Target, an SMI1/KNR4 family protein from Actinomycetes (possibly a single domain of it): MTAAELLAASGRFSIAPGLSDSELGGIEREFGFTFAPDHREFLAAGVPTGVGWPDWRSPDRSALREALTAPVDGVLFDVAENDFWYEGWGPAFGDRLAAARAGLLIAPRMIPLYAHRYLPAAIPGHPVLSIYQTDVIVYGADLPDWLNREFAIGEPATHQARPTATFWSALTR

Starting binder, a nanobody (VHH): QVQLQESGGGLVQAGGSLRLSCAASGSIFGVISTTWYRQAPGKQREWVATMNEVDRTRYASSVEGRFTLSRDNAKNTVYLQMNSLKPEDTAVYYCNLADILGKYWGQGTQVTVSS

The site spans target strand residues R117, S130, Y132, D135 and I137, loop residues A115, H116 and N82, and helical D78. All three binder CDRs reach it: I32, S33 and A98 gather against target Y132, while E53 and R58 form salt bridges. Numbering runs sequentially along each chain, rather than by an antibody scheme.

Every structure and effect described here comes from a computer model, not a measurement. Each round makes substitutions in the incumbent, the best binder so far.

## Round 1

What does S33→A do in CDR1?

Prediction: Affinity is expected to fall. Serine rests against target Y132, and with alanine the model cannot place the binder reliably. The hydroxyl may help in this setting, and the starting design stays.

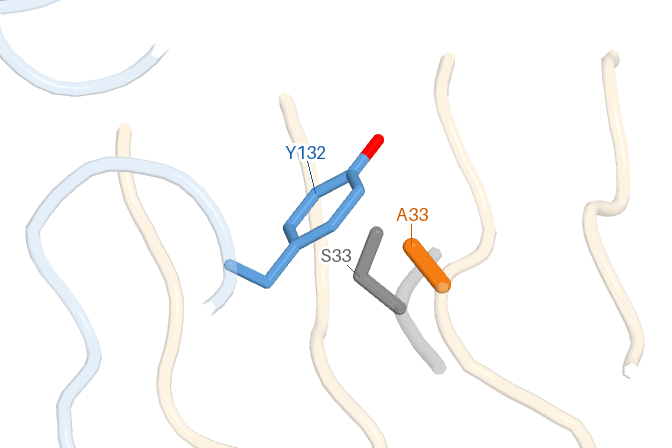
S33→A beside target Y132, with the old side chain gray, the new one orange and target residues blue. Here and below, any dashes link polar atoms that lie close in one sampled model; some don't hold up in repeat predictions, and the text doesn't count them.

## Round 2

How do V54→A and R58→K fare together in CDR2?

Prediction: Predicted binding is weaker. In the incumbent, V54 contacts target I137 and R58 forms salt bridges with target D78 and D135. The variant has no dependable placement. Alanine offers less nonpolar surface and lysine lacks arginine's broad charged group, so either could be responsible.

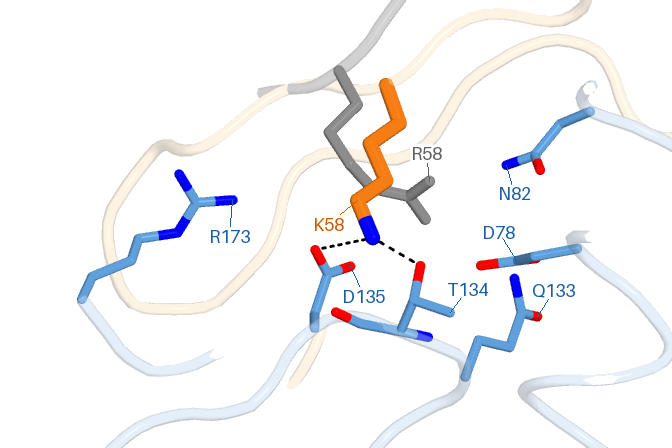
R58→K among target residues including D78, T134 and D135.

## Round 3

What follows from K103→W in CDR3?

Prediction: The substitution is predicted to be very damaging. Lysine only grazes target Y132, yet tryptophan leaves the docking uncertain. So slight a contact does not explain so large a loss.

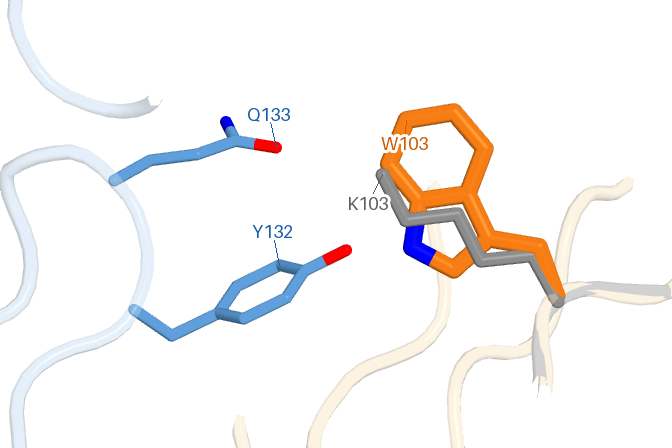
K103→W overlaid on the incumbent's pose, near target Y132 and Q133.

## Round 4

What about R56→N in CDR2?

Prediction: Predicted affinity is far lower. Arginine lies just within reach of target V136 and T172, and no convincing complex emerges with asparagine. Length or charge may matter, though these faint contacts do not show why.

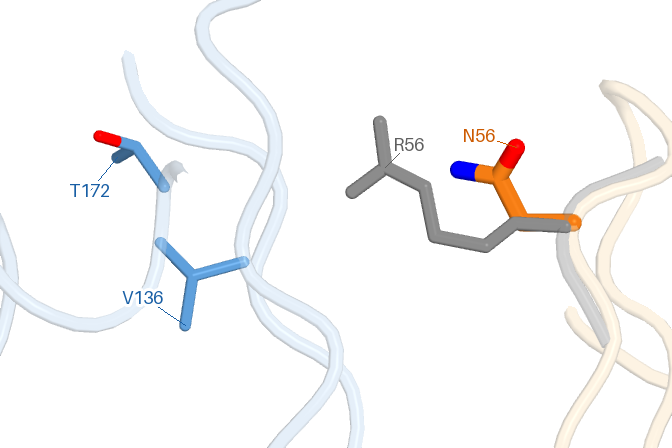
R56→N overlaid on the incumbent's pose, near target V136 and T172.

## Round 5

What happens with S33→F in CDR1 and I100→F in CDR3?

Prediction: The pair is expected to reduce affinity sharply. Binder S33 and I100 sit against target Y132 and A115 respectively, and the variant finds no reliable fit. One or both rings may be too bulky.

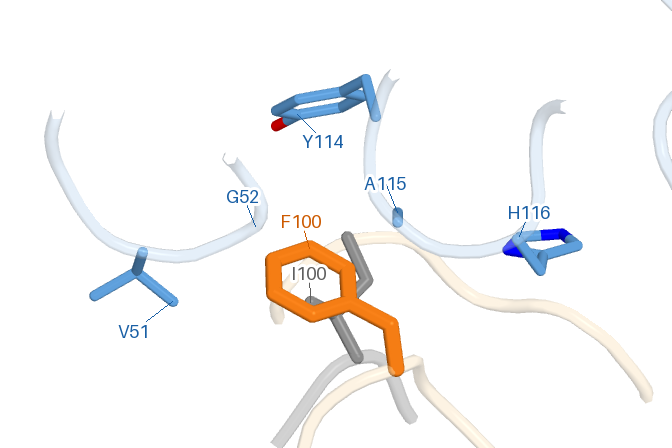
I100→F near target V51, Y114, A115 and H116.

## Round 6

How does T50→Q in CDR2 affect binding?

Prediction: It is expected to enhance affinity, and the variant becomes the incumbent. Threonine merely brushes target D135, whereas glutamine hydrogen bonds to target Q133, plausibly because its amide reaches farther. Elsewhere, binder R56 gains contact with target R173 and binder R58 hydrogen bonds to target T134, while binder V54 loses its packing with target I137.

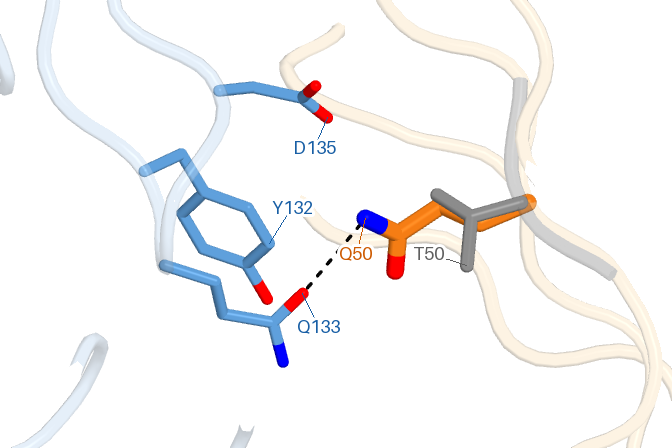
T50→Q beside target Y132, Q133 and D135.

## Round 7

What does S33→A do with Q50 in place?

Prediction: Predicted affinity is lower, so serine stays. The binder docks differently, and position 33 goes from lying against target Y132 to skimming target G88. Serine may help hold the original orientation in this sequence.

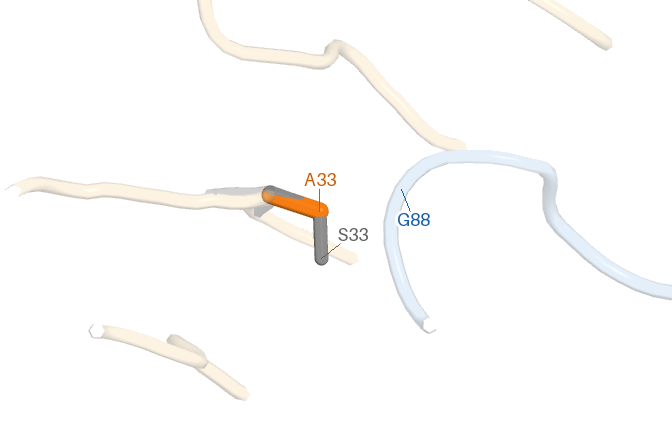
S33→A near target G88, with the incumbent overlaid on the variant.

## Round 8

What comes of F29→M in CDR1 with N52→K in CDR2?

Prediction: Much weaker binding is predicted. In the incumbent, F29 leans on target V51 and N52 lightly touches target D135 and I137. The variant cannot be positioned with confidence. Lysine might fit poorly despite the nearby acid, but the two effects cannot be separated.

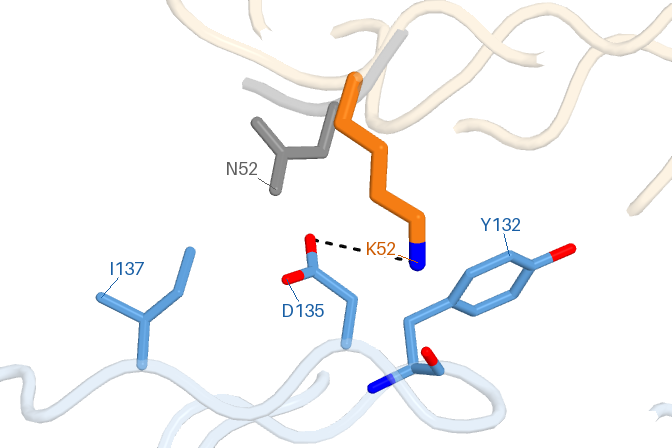
N52→K beside target Y132, D135 and I137.

## Round 9

How does L101→R fare in CDR3?

Prediction: It is predicted to be advantageous and is carried forward alongside Q50. Leucine packs against target V51, which arginine hardly reaches, while binder V54 regains its contact with target I137. The benefit may be indirect, or a charged side chain may suit this peripheral spot.

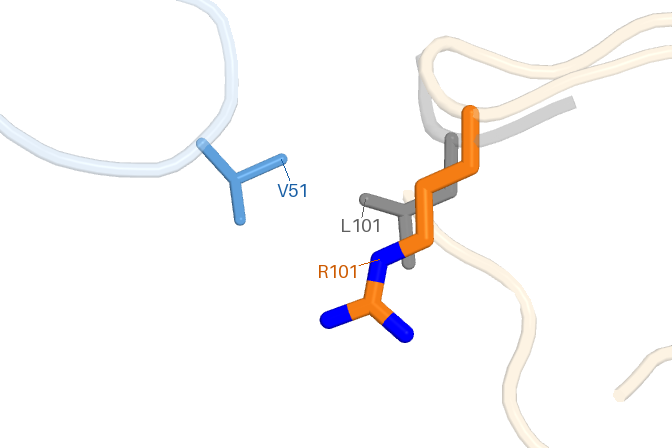
L101→R beside target V51.

## Round 10

What if F29→M and S33→A come together in CDR1?

Prediction: Predicted affinity is higher, and both join the incumbent. Methionine keeps phenylalanine's contact with target V51, and alanine keeps serine's with target Y132. Binder K103 now also settles against that tyrosine.

Both substitutions appear in earlier losing variants, and S33→A loses twice alone. Its effect may depend on M29 or R101, or methionine may outweigh its cost. Neither substitution can take sole credit.

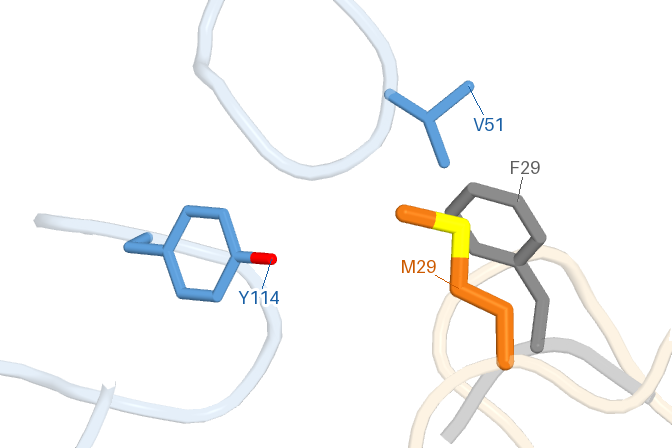
F29→M beside target V51 and Y114.

## Round 11

What results from the reversal M29→F combined with R56→M in CDR2?

Prediction: Predicted binding is far weaker. In the incumbent, M29 meets target V51, and R56 lies against target R173 and hydrogen bonds to its backbone. The variant takes another orientation, with F29 lacking a consistent partner and M56 against target I106. Methionine cannot donate arginine's hydrogen bond, which may be part of the cost.

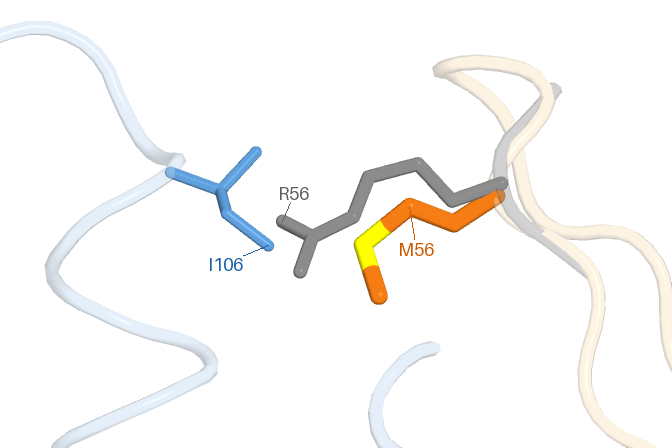
R56→M near target I106, with the incumbent overlaid on the variant.

## Round 12

What is the effect of E53→I in CDR2?

Prediction: A large drop in affinity is expected. Glutamate hydrogen bonds to target H116 and S130, packs against that histidine and forms a salt bridge with target R117. Isoleucine can supply none of the polar interactions, which probably explains why the model finds no secure placement.

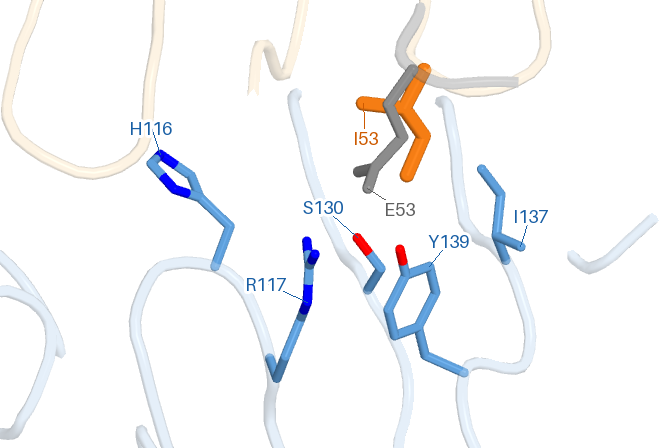
E53→I among target H116, R117, S130, I137 and Y139.

## Round 13

And Q50→Y, also in CDR2?

Prediction: This is predicted to be severely damaging. By now glutamine makes only glancing contact with target Y132, Q133 and D135, yet tyrosine leaves the complex ill defined. A rigid ring may not fit where threonine and glutamine do.

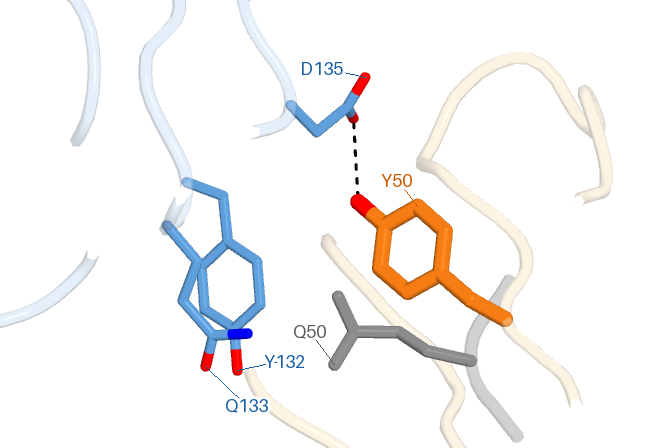
Q50→Y beside target Y132, Q133 and D135.

## Round 14

What does R56→G do in CDR2?

Prediction: It is expected to reduce affinity greatly. Glycine has no side chain to replace arginine's packing and backbone hydrogen bond at target R173, and the docking becomes unreliable. Together with the asparagine and methionine variants, this suggests a need for arginine's combination of reach, charge and hydrogen bonding.

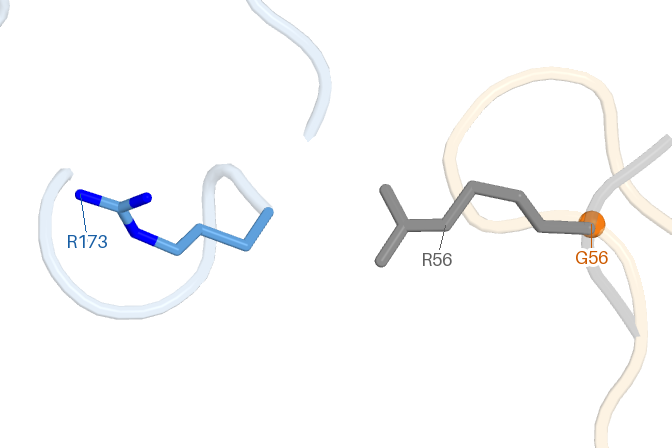
R56→G overlaid on the incumbent's pose, near target R173.

## Round 15

How do I32→T in CDR1 and R101→E in CDR3 fare?

Prediction: Predicted affinity is much lower, with no trustworthy binding geometry. Binder I32 nestles against target H116 and Y132, while R101 just skirts target V51. Threonine offers those rings less nonpolar surface and glutamate reverses a charge, so either could contribute.

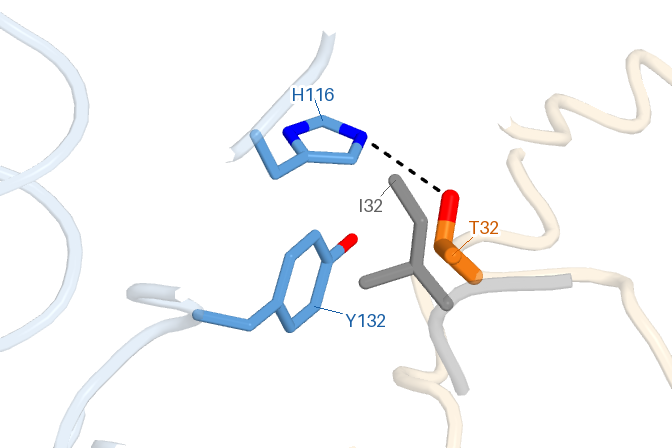
I32→T beside target H116 and Y132.

## Round 16

What about N52→H in CDR2 with K103→S in CDR3?

Prediction: The combination is predicted to be highly damaging. In the incumbent, N52 rests on target D135 and K103 on target Y132, but the variant's placement is uncertain. Histidine may crowd the aspartate, or serine may fall short of the tyrosine.

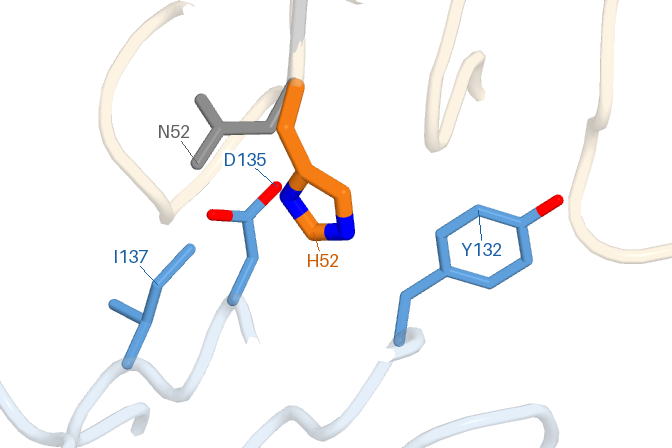
N52→H overlaid on the incumbent's pose, near target Y132, D135 and I137.

## Round 17

What follows from I100→N in CDR3?

Prediction: Far weaker binding is predicted. Isoleucine fits against target V51, Y114 and A115, whereas asparagine only brushes target A115 and H116. The side chains are similar in size, so the likely cause is a polar amide facing a largely nonpolar patch.

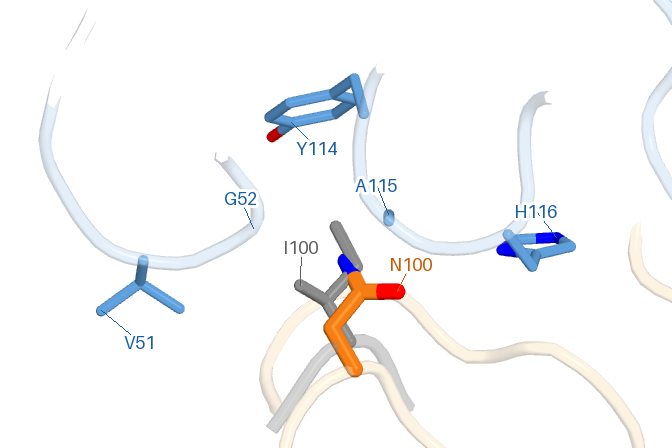
I100→N near target V51, Y114, A115 and H116.

## Round 18

How does A33→L in CDR1 affect binding?

Prediction: Predicted affinity is lower, and alanine stays. Leucine keeps the contact with target Y132 and adds target D135, but the binder shifts. In its framework, Y37 gains packing and a hydrogen bond with target N82, and R45 a salt bridge with target E81. Meanwhile, binder M29 loses target V51, W47 loses target F77, and R58 loses its salt bridge to target D78. The extra bulk seems to displace contacts worth more than those it creates.

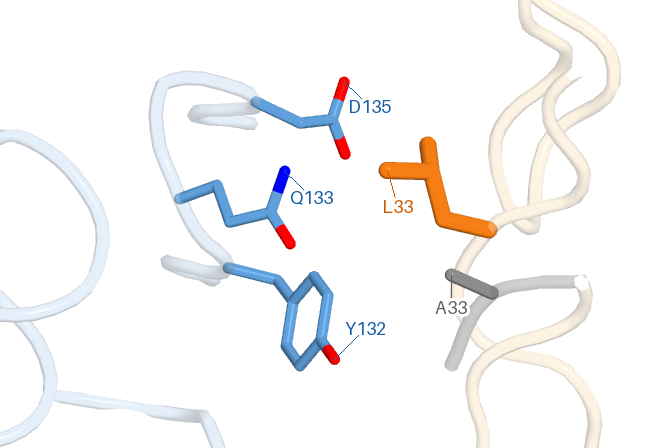
A33→L beside target Y132, Q133 and D135.

## The resulting design

The best design is the one from round 10: QVQLQESGGGLVQAGGSLRLSCAASGSIMGVIATTWYRQAPGKQREWVAQMNEVDRTRYASSVEGRFTLSRDNAKNTVYLQMNSLKPEDTAVYYCNLADIRGKYWGQGTQVTVSS

It carries F29→M, S33→A, T50→Q and L101→R. Its predicted binding is far stronger than the starting binder's, and its interface is modelled with confidence.

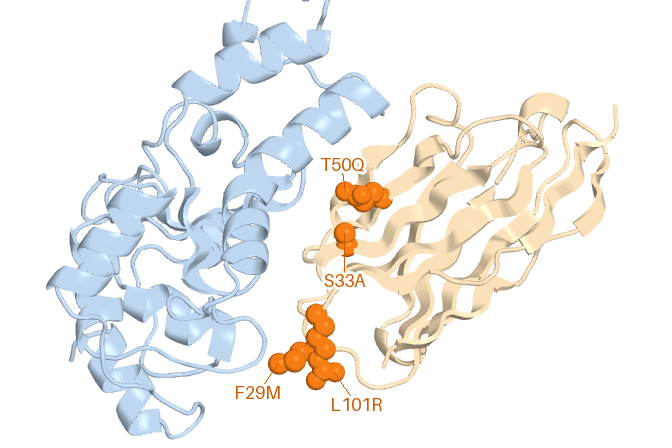
The whole final complex, with the target pale blue, the binder pale orange and side chains that differ from the start as orange spheres.

## What does this target want from a binder?

The predictions favor charged side chains in CDR2: glutamate at 53 for target H116, R117 and S130, arginine at 56 for target R173, and arginine at 58 for target D78 and D135. They also favor nonpolar packing, with isoleucine at 100 on target V51, Y114 and A115, isoleucine at 32 on target H116 and Y132, methionine at 29 on target V51 and valine at 54 on target I137. Single substitutions support the choices at 53, 56 and 100, while the others rest on paired ones.

Around target Y132, the favored binder has a small residue at 33, with the choice of alanine or serine possibly depending on context, and lysine at 103. Glutamine is preferred at 50 and arginine at 101. Binder A98 on target Y132, and framework Y37 and W47 on target F77, also belong to the modelled interface but are untested.

The predictions argue against removing the CDR2 charges, making position 100 polar, or placing bulky side chains at 33 and large rings at 50 or 103. Even a position with little target contact can be costly to change.